# Mutating a nanobody against a Bacillota iron chaperone

The target is an iron chaperone from Bacillota, or possibly one domain of it.

Target sequence: MMETLEEYVAIIPDAQQRTKFLMLCQWVSETFPELQLRFGWRQPMFTHHGTFILGLKQTKKYITVSPEVAAMKQFTARLDAIGYAHTDNTFRIGWQEIVDYELLQAIIQFNMEDKANCTTFWRAKPSKT

Starting nanobody, numbered sequentially along the chain: QVQLVETGGGLVQAGGSLRLSCAASGRTDDIDAYAWFRQAPGTEREFVALIDSNGSTEYADSVKGRFVISRDNDKNMAYLQMNSLKSEDTAIYYCGATEDFSLENYDEESLYDYWGQGTQVTVSS

Computed backbone of the complex, before any changes:
């Protein structure tokens, strides 16, 4: 079972990519010291009071950022403006793309505020509307 | 953009084993996760197992401990090793793939954009 960020980044074969991923995780921890780093689904996840806030996953081509669907909906226009590829569920930061820390900060702040009273790991699924 | 072909189905005695293979072709570098789903007559297609690009796996409770999913990225293959087979495992097994693995929706059929045609597994008593 993967227990540390060092164990996780060891699976990334490229040294510059390992450094980029580590720096991103360190930035999250330093900017949001109230978040707790844990490992689930063989990837780092940041939680707040046991609720999921942000997941980061390495892939061959990019870093996948998982902020929950509700945050994806909230930030679609900004994701389009910066040019990050995304789906309904996640967005991607290419290994050669600049990390938009202002966008990440806004996403994390949104999740922490919107989930302030959340008692489950995930948000409740939305009603059909 | 991605084609999936399942092989390895067949008739097997209860308690036996079978290994399914899923061969991917096309833009396979974009695949994040492979999944197996199955469908018995008169039922909805149900989640069986998945494996993502980091090797993370999930299993339906009904197969946990009996089935093992794996992948070989060099060959663009996913595999489902099925052990201790029961008559309830009789179904058409489908390989699915997605470019966008979601932790919160991994067992939903709609997450998977690409599907194979299915392979029949029949478990006789």
């Amino acid at each position: 079972m993967m227990e540390t960020l060092e164990e996780y980044v060891a699976i990334i074969p490229d040294a510059q990519q390992r450094t980029k991923f580590l720096m991103l995780c360190q930035w999250v921890s330093e900017t949001f010291p109230e978040l707790q780093l844990r490992f689930g689904w063989r990837q780092p996840m940041f939680t707040h009071h046991g609720t999921f806030i942000l997941g980061l996953k390495q892939t061959k081509k990019y870093i996948t950022v998982s902020p929950e669907v509700a945050a994806m909906k909230q930030f679609t226009a900004r994701l389009d403006a910066i040019g990050y590829a995304h789906t309904d569920n996640t967005f991607r930061i290419g290994w050669q793309e600049i990390v938009d820390y202002e966008l990440l900060q806004a996403i994390i702040q949104f999740n922490m505020e919107d989930k302030a009273n959340c008692t489950t790991f995930w948000r409740a699924k939305p009603s059909k509307t | 953009q991605v084609q999936l072909v399942e092989t390895g189905g067949g008739l097997v005695q209860a308690g036996g084993s079978l290994r399914l293979s899923c061969a991917a072709s096309g833009r396979t570098d974009d695949i994040d996760a492979y999944a197996w789903f199955r469908q018995a007559p008169g039922t909805e297609r149900e989640f069986v197992a998945l494996i993502d690009s980091n090797g993370s796996t999930e299993y339906a409770d009904s197969v946990k401990g009996r089935f093992v999913i794996s992948r070989d990225n060099d060959k663009n293959m996913a595999y489902l090793q099925m052990n201790s087979l029961k008559s309830e495992d009789t179904a058409i097994y489908y390989c699915g793939a997605t470019e966008d693995f979601s932790l919160e929706n991994y067992d939903e059929e709609s997450l998977y954009d690409y599907w194979g045609q299915g392979t029949q597994v029949t478990v006789s008593s």

All structures and outcomes described here are computed predictions, and none has been measured.

## CDR1 and CDR2 beside target K61 and R42

The first mutant changes R to N at position 27, in the binder's CDR1, where the arginine lies near the like charge of target K61. It is predicted to bind worse than the starting design, which remains the running best. N27 cannot be placed reliably, so the contacts do not explain why removing an apparent repulsion fails to help.

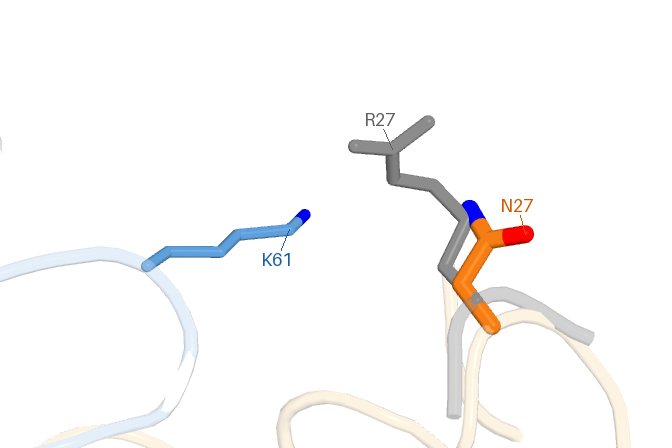
R to N at binder position 27, with the old side chain in gray, the new one in orange and target K61 in blue. Here and below, any dashes link polar atoms that lie close in one sampled model; the text follows the consensus of the predictions, so the two can differ.

In CDR2, G to F at position 55 replaces a glycine that only grazes target R42. The mutation is predicted to stabilize the complex, and F55 joins the running best. The phenylalanine also makes only glancing contact with R42, leaving the source of the gain unclear.

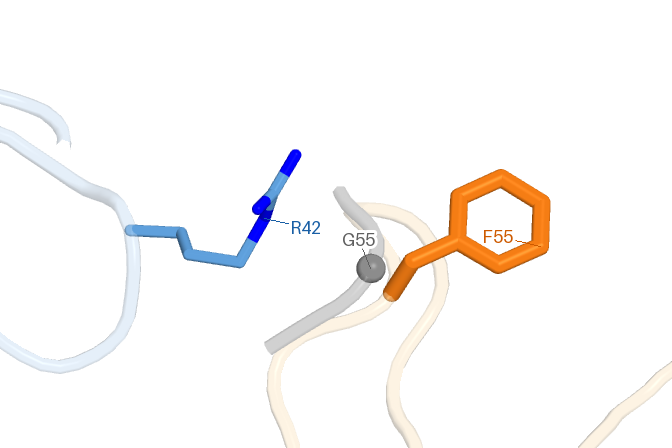
G to F at binder position 55, beside target R42.

## The aromatic patch around target W41 and the stretch from K57 to K60

L to S at position 103 alters a CDR3 residue that rests against target W41, Q43 and W122. This mutant is predicted to bind worse, so leucine stays. Serine still meets both tryptophans but not Q43, and binder E58 loses its hydrogen bond to target W41. Binder D100 and F101 gain contacts, but these probably cannot make up for a small polar side chain covering less of an aromatic surface.

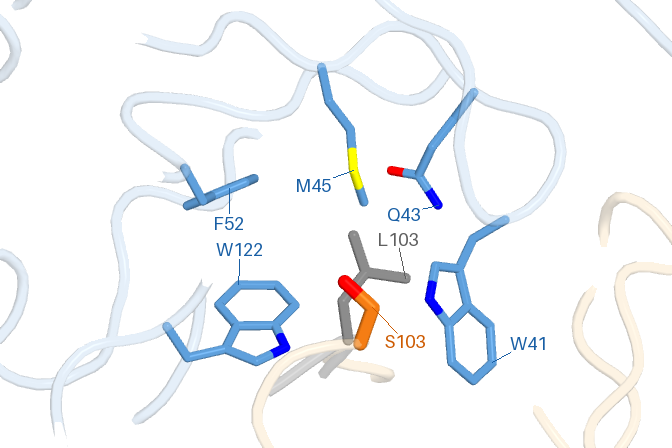
L to S at binder position 103, with target W41, Q43, M45, F52 and W122.

S to W at position 53 puts a large ring in CDR2, where serine lightly brushes target K57 and T59. The mutation is predicted to destabilize the complex greatly and is dropped. Tryptophan lies against target T59 and K60, but CDR3's hydrogen bonds change, with those from binder E99 to target R92 and binder D100 to target N89 disappearing. Accommodating the bulk may shift how the whole binder sits.

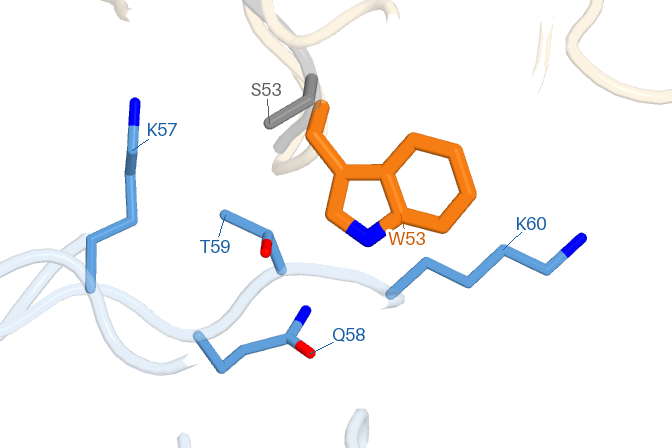
S to W at binder position 53, with target K57, Q58, T59 and K60.

The same serine, at the edge of target K57 and T59, next undergoes S to N at position 53. Predicted binding is far worse, and the running best keeps S53. The asparagine has no well-defined placement, so any explanation is tentative, but even a modestly larger polar group may fit poorly here.

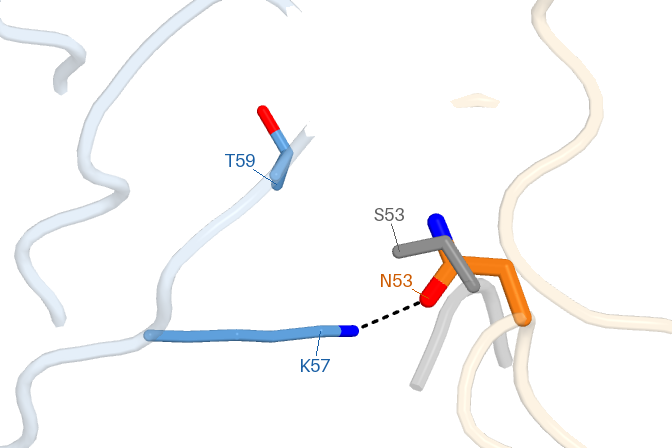
S to N at binder position 53, near target K57 and T59.

L to M at position 103 returns to the leucine lying against target W41, Q43 and W122. This mutant is predicted to bind better and becomes the running best. Methionine keeps those partners and also reaches target F52. Its longer, unbranched side chain probably extends farther into the aromatic patch while remaining nonpolar.

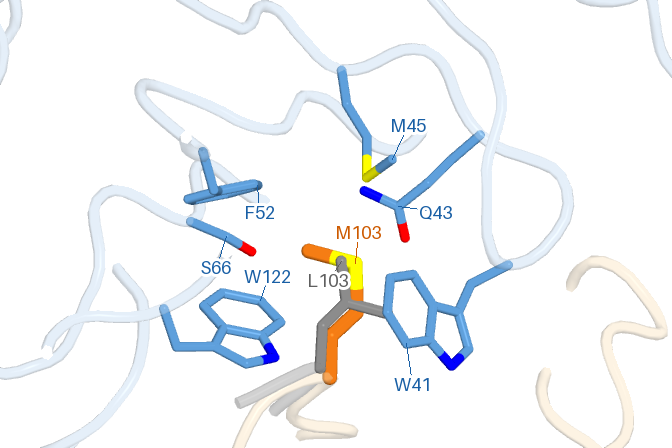
L to M at binder position 103, among target W41, Q43, M45, F52 and W122.

Nearby in CDR3, F to D at position 101 replaces a ring in marginal contact with target W41, K57 and T90. A large destabilization of the complex is predicted, so F101 stays. The aspartate does form a salt bridge with target K57, which also gains a hydrogen bond from binder S53. However, that lysine already pairs with binder D32 and D52. Another carboxylate may crowd like charges together and be costly to strip of water, while the ring's nonpolar cover is lost.

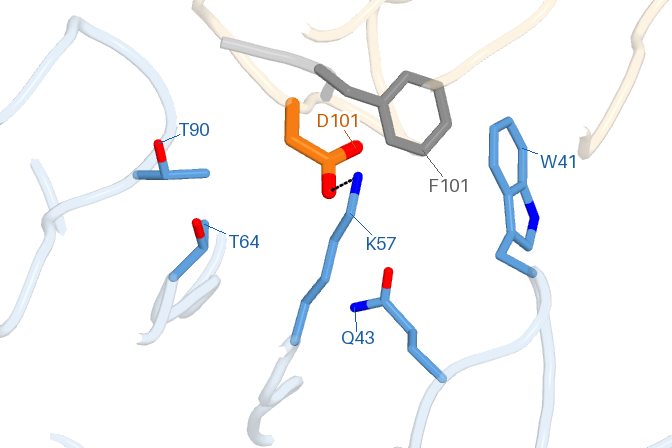
F to D at binder position 101, with target W41, Q43, K57 and T90.

## CDR2 against target W41 and R42

S to I at position 56 changes a binder serine nestled against target W41 and R42. The mutant is predicted to bind far worse and is set aside. The isoleucine's placement is uncertain. A branched, nonpolar side chain may be a poor match for a site where serine, in the starting design, hydrogen bonds to the backbone of target W41.

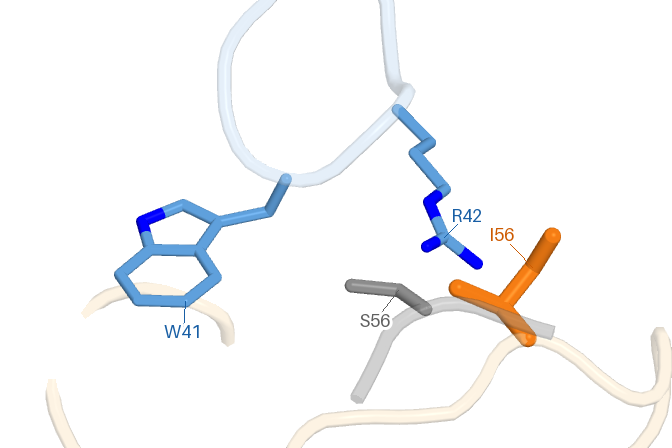
S to I at binder position 56, beside target W41 and R42.

S to V at position 56 replaces the same serine, again next to target W41 and R42. It is predicted to destabilize the complex, and S56 is retained. Valine touches both residues, but binder N54 loses its hydrogen bonds to target Y8 and the Q58 backbone, along with its contact with target K57. The branched side chain seems to disturb the neighboring part of the loop.

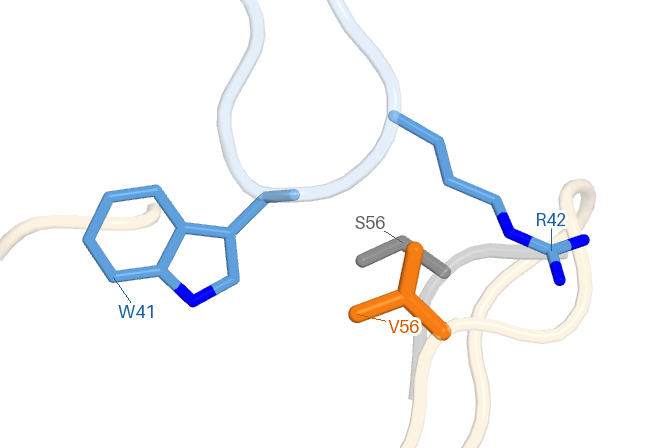
S to V at binder position 56, with target W41 and R42.

## Polar and charged side chains across the CDRs

E to Q at position 108 neutralizes a CDR3 glutamate that pairs with target K125 in the starting design but has no consistent partner in the running best. Predicted binding is about the same, and the mutation is not carried forward. Glutamine finds no lasting contact either, suggesting that this charge contributes little.

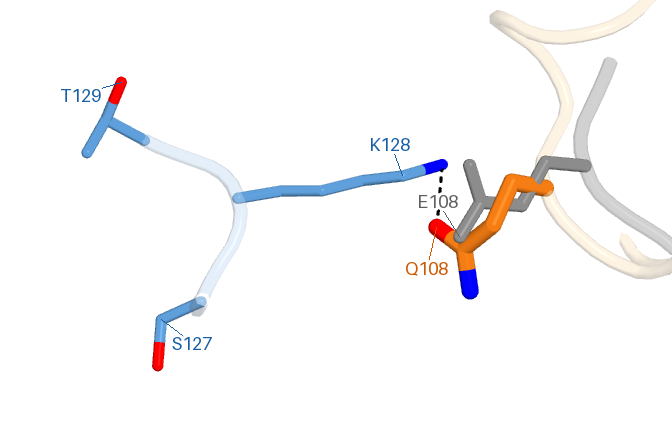
E to Q at binder position 108, with target S127, K128 and T129.

N to V at position 54 changes a CDR2 residue that hydrogen bonds to target Y8 and the Q58 backbone, leans on target K57, and bonds to target R42 through its own backbone. The mutant is predicted to bind worse, so N54 stays. Valine only rests against R42, and the salt bridge from binder D52 to target K57 disappears. The likely cause is the missing amide, which can both donate and accept hydrogen bonds.

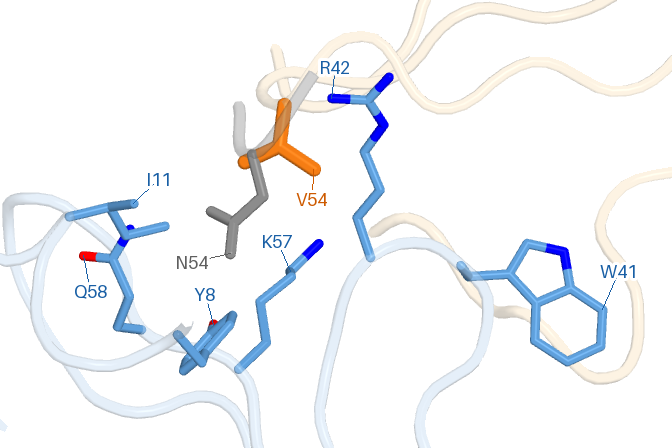
N to V at binder position 54, with target Y8, R42, K57 and Q58.

In CDR1, D to A at position 32 replaces an aspartate that forms a salt bridge with target K57. This is predicted to destabilize the complex severely, and the running best is unchanged. Alanine makes no persistent contact. In CDR2, binder N54 loses its hydrogen bonds to target Y8 and Q58, and binder S56 loses touch with target R42. A new salt bridge between binder D107 and target K125 does not compensate, suggesting that D32 helps hold the surrounding network in place.

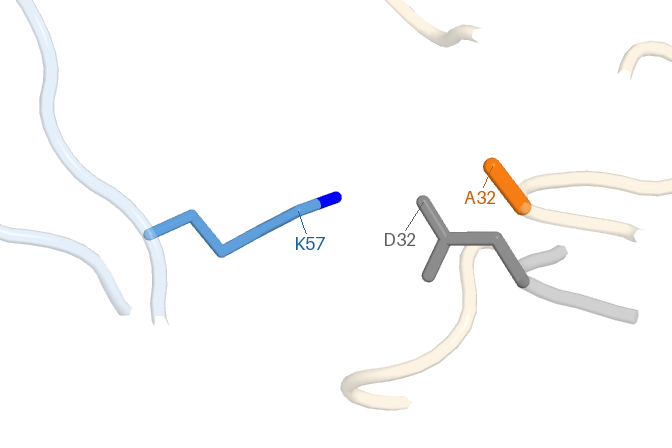
D to A at binder position 32, beside target K57.

## CDR3 at the target's aromatic patch and R92

M to E at position 103 puts a charge where methionine contacts target W41, Q43, F52 and W122. The prediction is for worse binding, and methionine is kept. Glutamate touches target W41, M45 and W122 and hydrogen bonds to Q43, but misses F52. Binder N54 switches partners, and binder D52 loses its salt bridge to target K57. As with serine, a polar group probably suits this largely nonpolar patch poorly, even at a length close to methionine's.

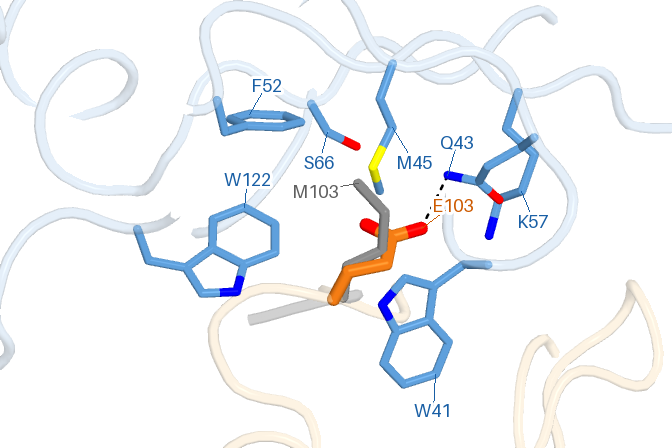
M to E at binder position 103, among target W41, Q43, M45, F52 and W122.

D to T at position 100 changes a residue that, in the running best, sits against target T87 and forms a salt bridge with target R92. The mutation is predicted to stabilize the complex and enters the running best. Threonine touches both T87 and T90 of the target and hydrogen bonds to R92, while binder E104 gains a hydrogen bond to target N89. A closer fit and a lower cost of shedding water may outweigh the lost charge pair.

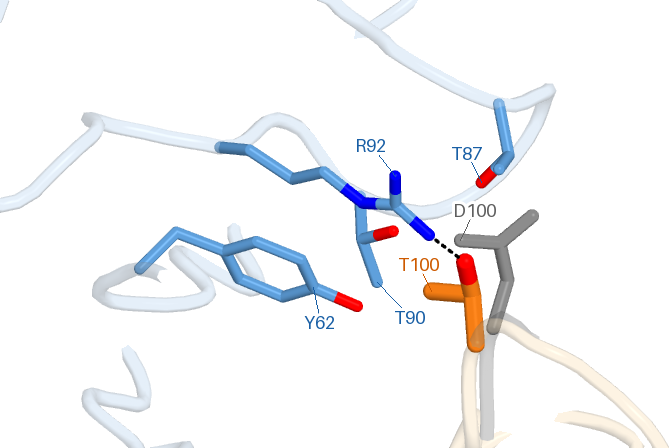
D to T at binder position 100, with target Y62, T87, T90 and R92.

## CDR1 and CDR2 along the target's W41 and K60 loops

S to G at position 56 removes a side chain that lies against target W41 and R42 and hydrogen bonds to the W41 backbone. This mutant is predicted to bind worse and is not kept. Glycine scarcely reaches either residue, and binder E58 no longer rests against target W41. Together with the isoleucine and valine results, this suggests that the site favors serine's combination of small size and a hydroxyl.

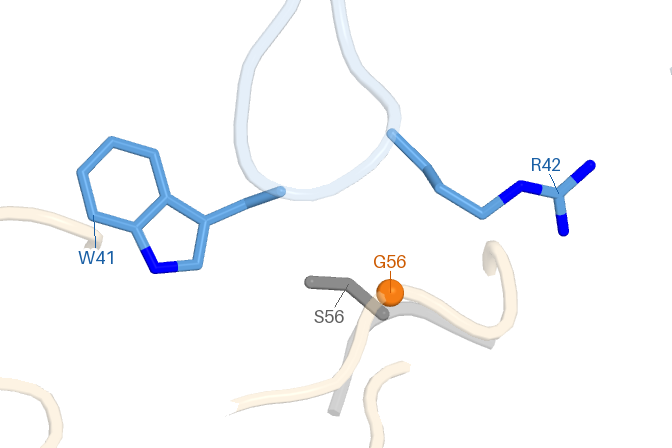
S to G at binder position 56, near target W41 and R42.

D to G at position 29 replaces a CDR1 aspartate paired with target K60. The predicted stability of the complex is essentially unchanged, and D29 remains. Glycine only skims target K61, and binder N54 sits less closely against target Y8. The lost salt bridge may be worth little, as is common for charge pairs exposed to water.

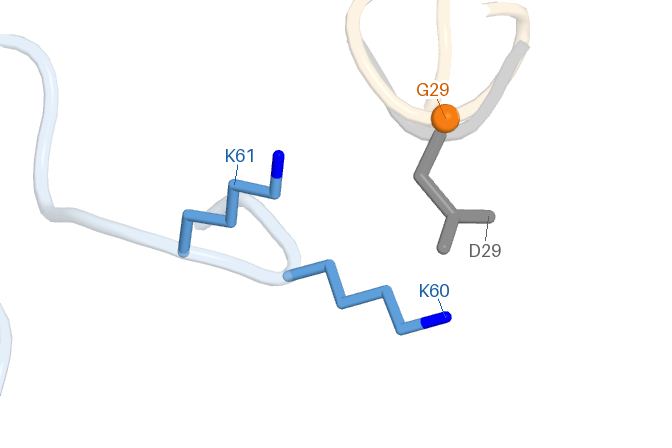
D to G at binder position 29, with target K60 and K61.

S to I at position 53 revisits the serine in light contact with target K57 and T59. The mutant is predicted to bind far worse, so the running best stands. Isoleucine only brushes target K57 and Q58. Binder N54 pulls away from target Y8 and K57 and trades its hydrogen bond to the Q58 backbone for one to that residue's side chain. Tryptophan, asparagine and isoleucine differ in chemistry but are all larger than serine, which points to a limit on space or loop shape.

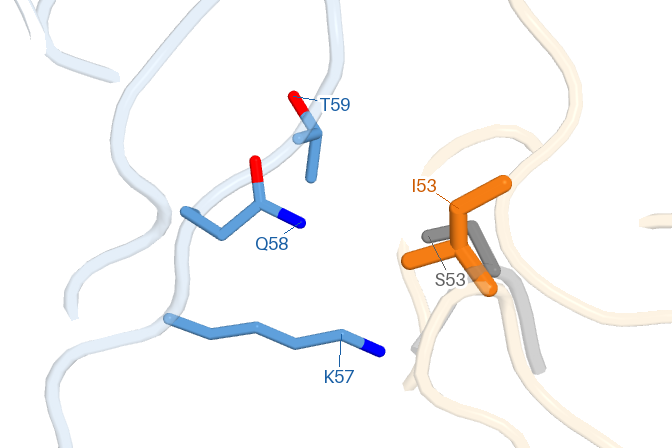
S to I at binder position 53, with target K57, Q58 and T59.

## The whole interface

The overall best design carries G to F at position 55, D to T at position 100 and L to M at position 103. It is predicted to bind far better than the starting nanobody, and its interface is modelled with confidence.

Final sequence: QVQLVETGGGLVQAGGSLRLSCAASGRTDDIDAYAWFRQAPGTEREFVALIDSNFSTEYADSVKGRFVISRDNDKNMAYLQMNSLKSEDTAIYYCGATETFSMENYDEESLYDYWGQGTQVTVSS

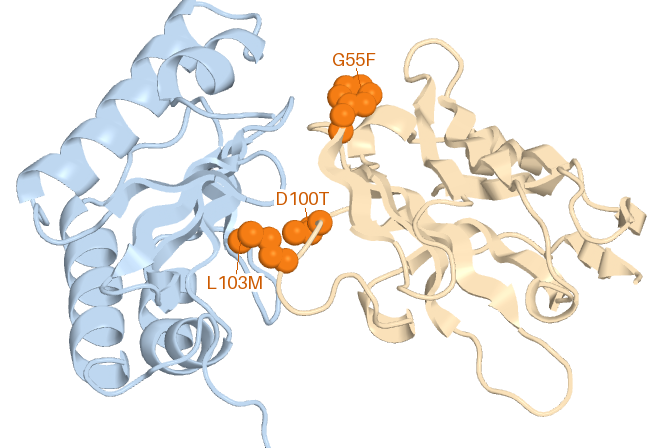
The final complex, with the target in pale blue, the binder in pale orange and the side chains that differ from the start as orange spheres.

The predictions favor a binder that covers the target's aromatic patch of W41, F52 and W122 with nonpolar side chains. Flexible methionine does best of the residues tried at binder position 103, and phenylalanine is preferred to aspartate at 101. Beside target T87, T90 and R92, neutral threonine is favored over aspartate at binder position 100. Phenylalanine is also favored over glycine at 55, though the contacts do not show why.

Around target K57, the predictions favor an intact polar network on the binder: an acid at 32 alongside D52, a hydrogen-bonding amide at 54, and small serines at 53 and 56. The charges at binder positions 29 and 108 appear to matter little, while arginine is preferred to asparagine at 27.

The changes to avoid, by these predictions, are larger side chains at binder position 53, branched nonpolar residues or glycine at 56, and serine or glutamate at 103. A new salt bridge is not enough to improve predicted binding, and each mutation needs to be judged by the nonpolar cover it removes and the neighboring hydrogen bonds it disturbs.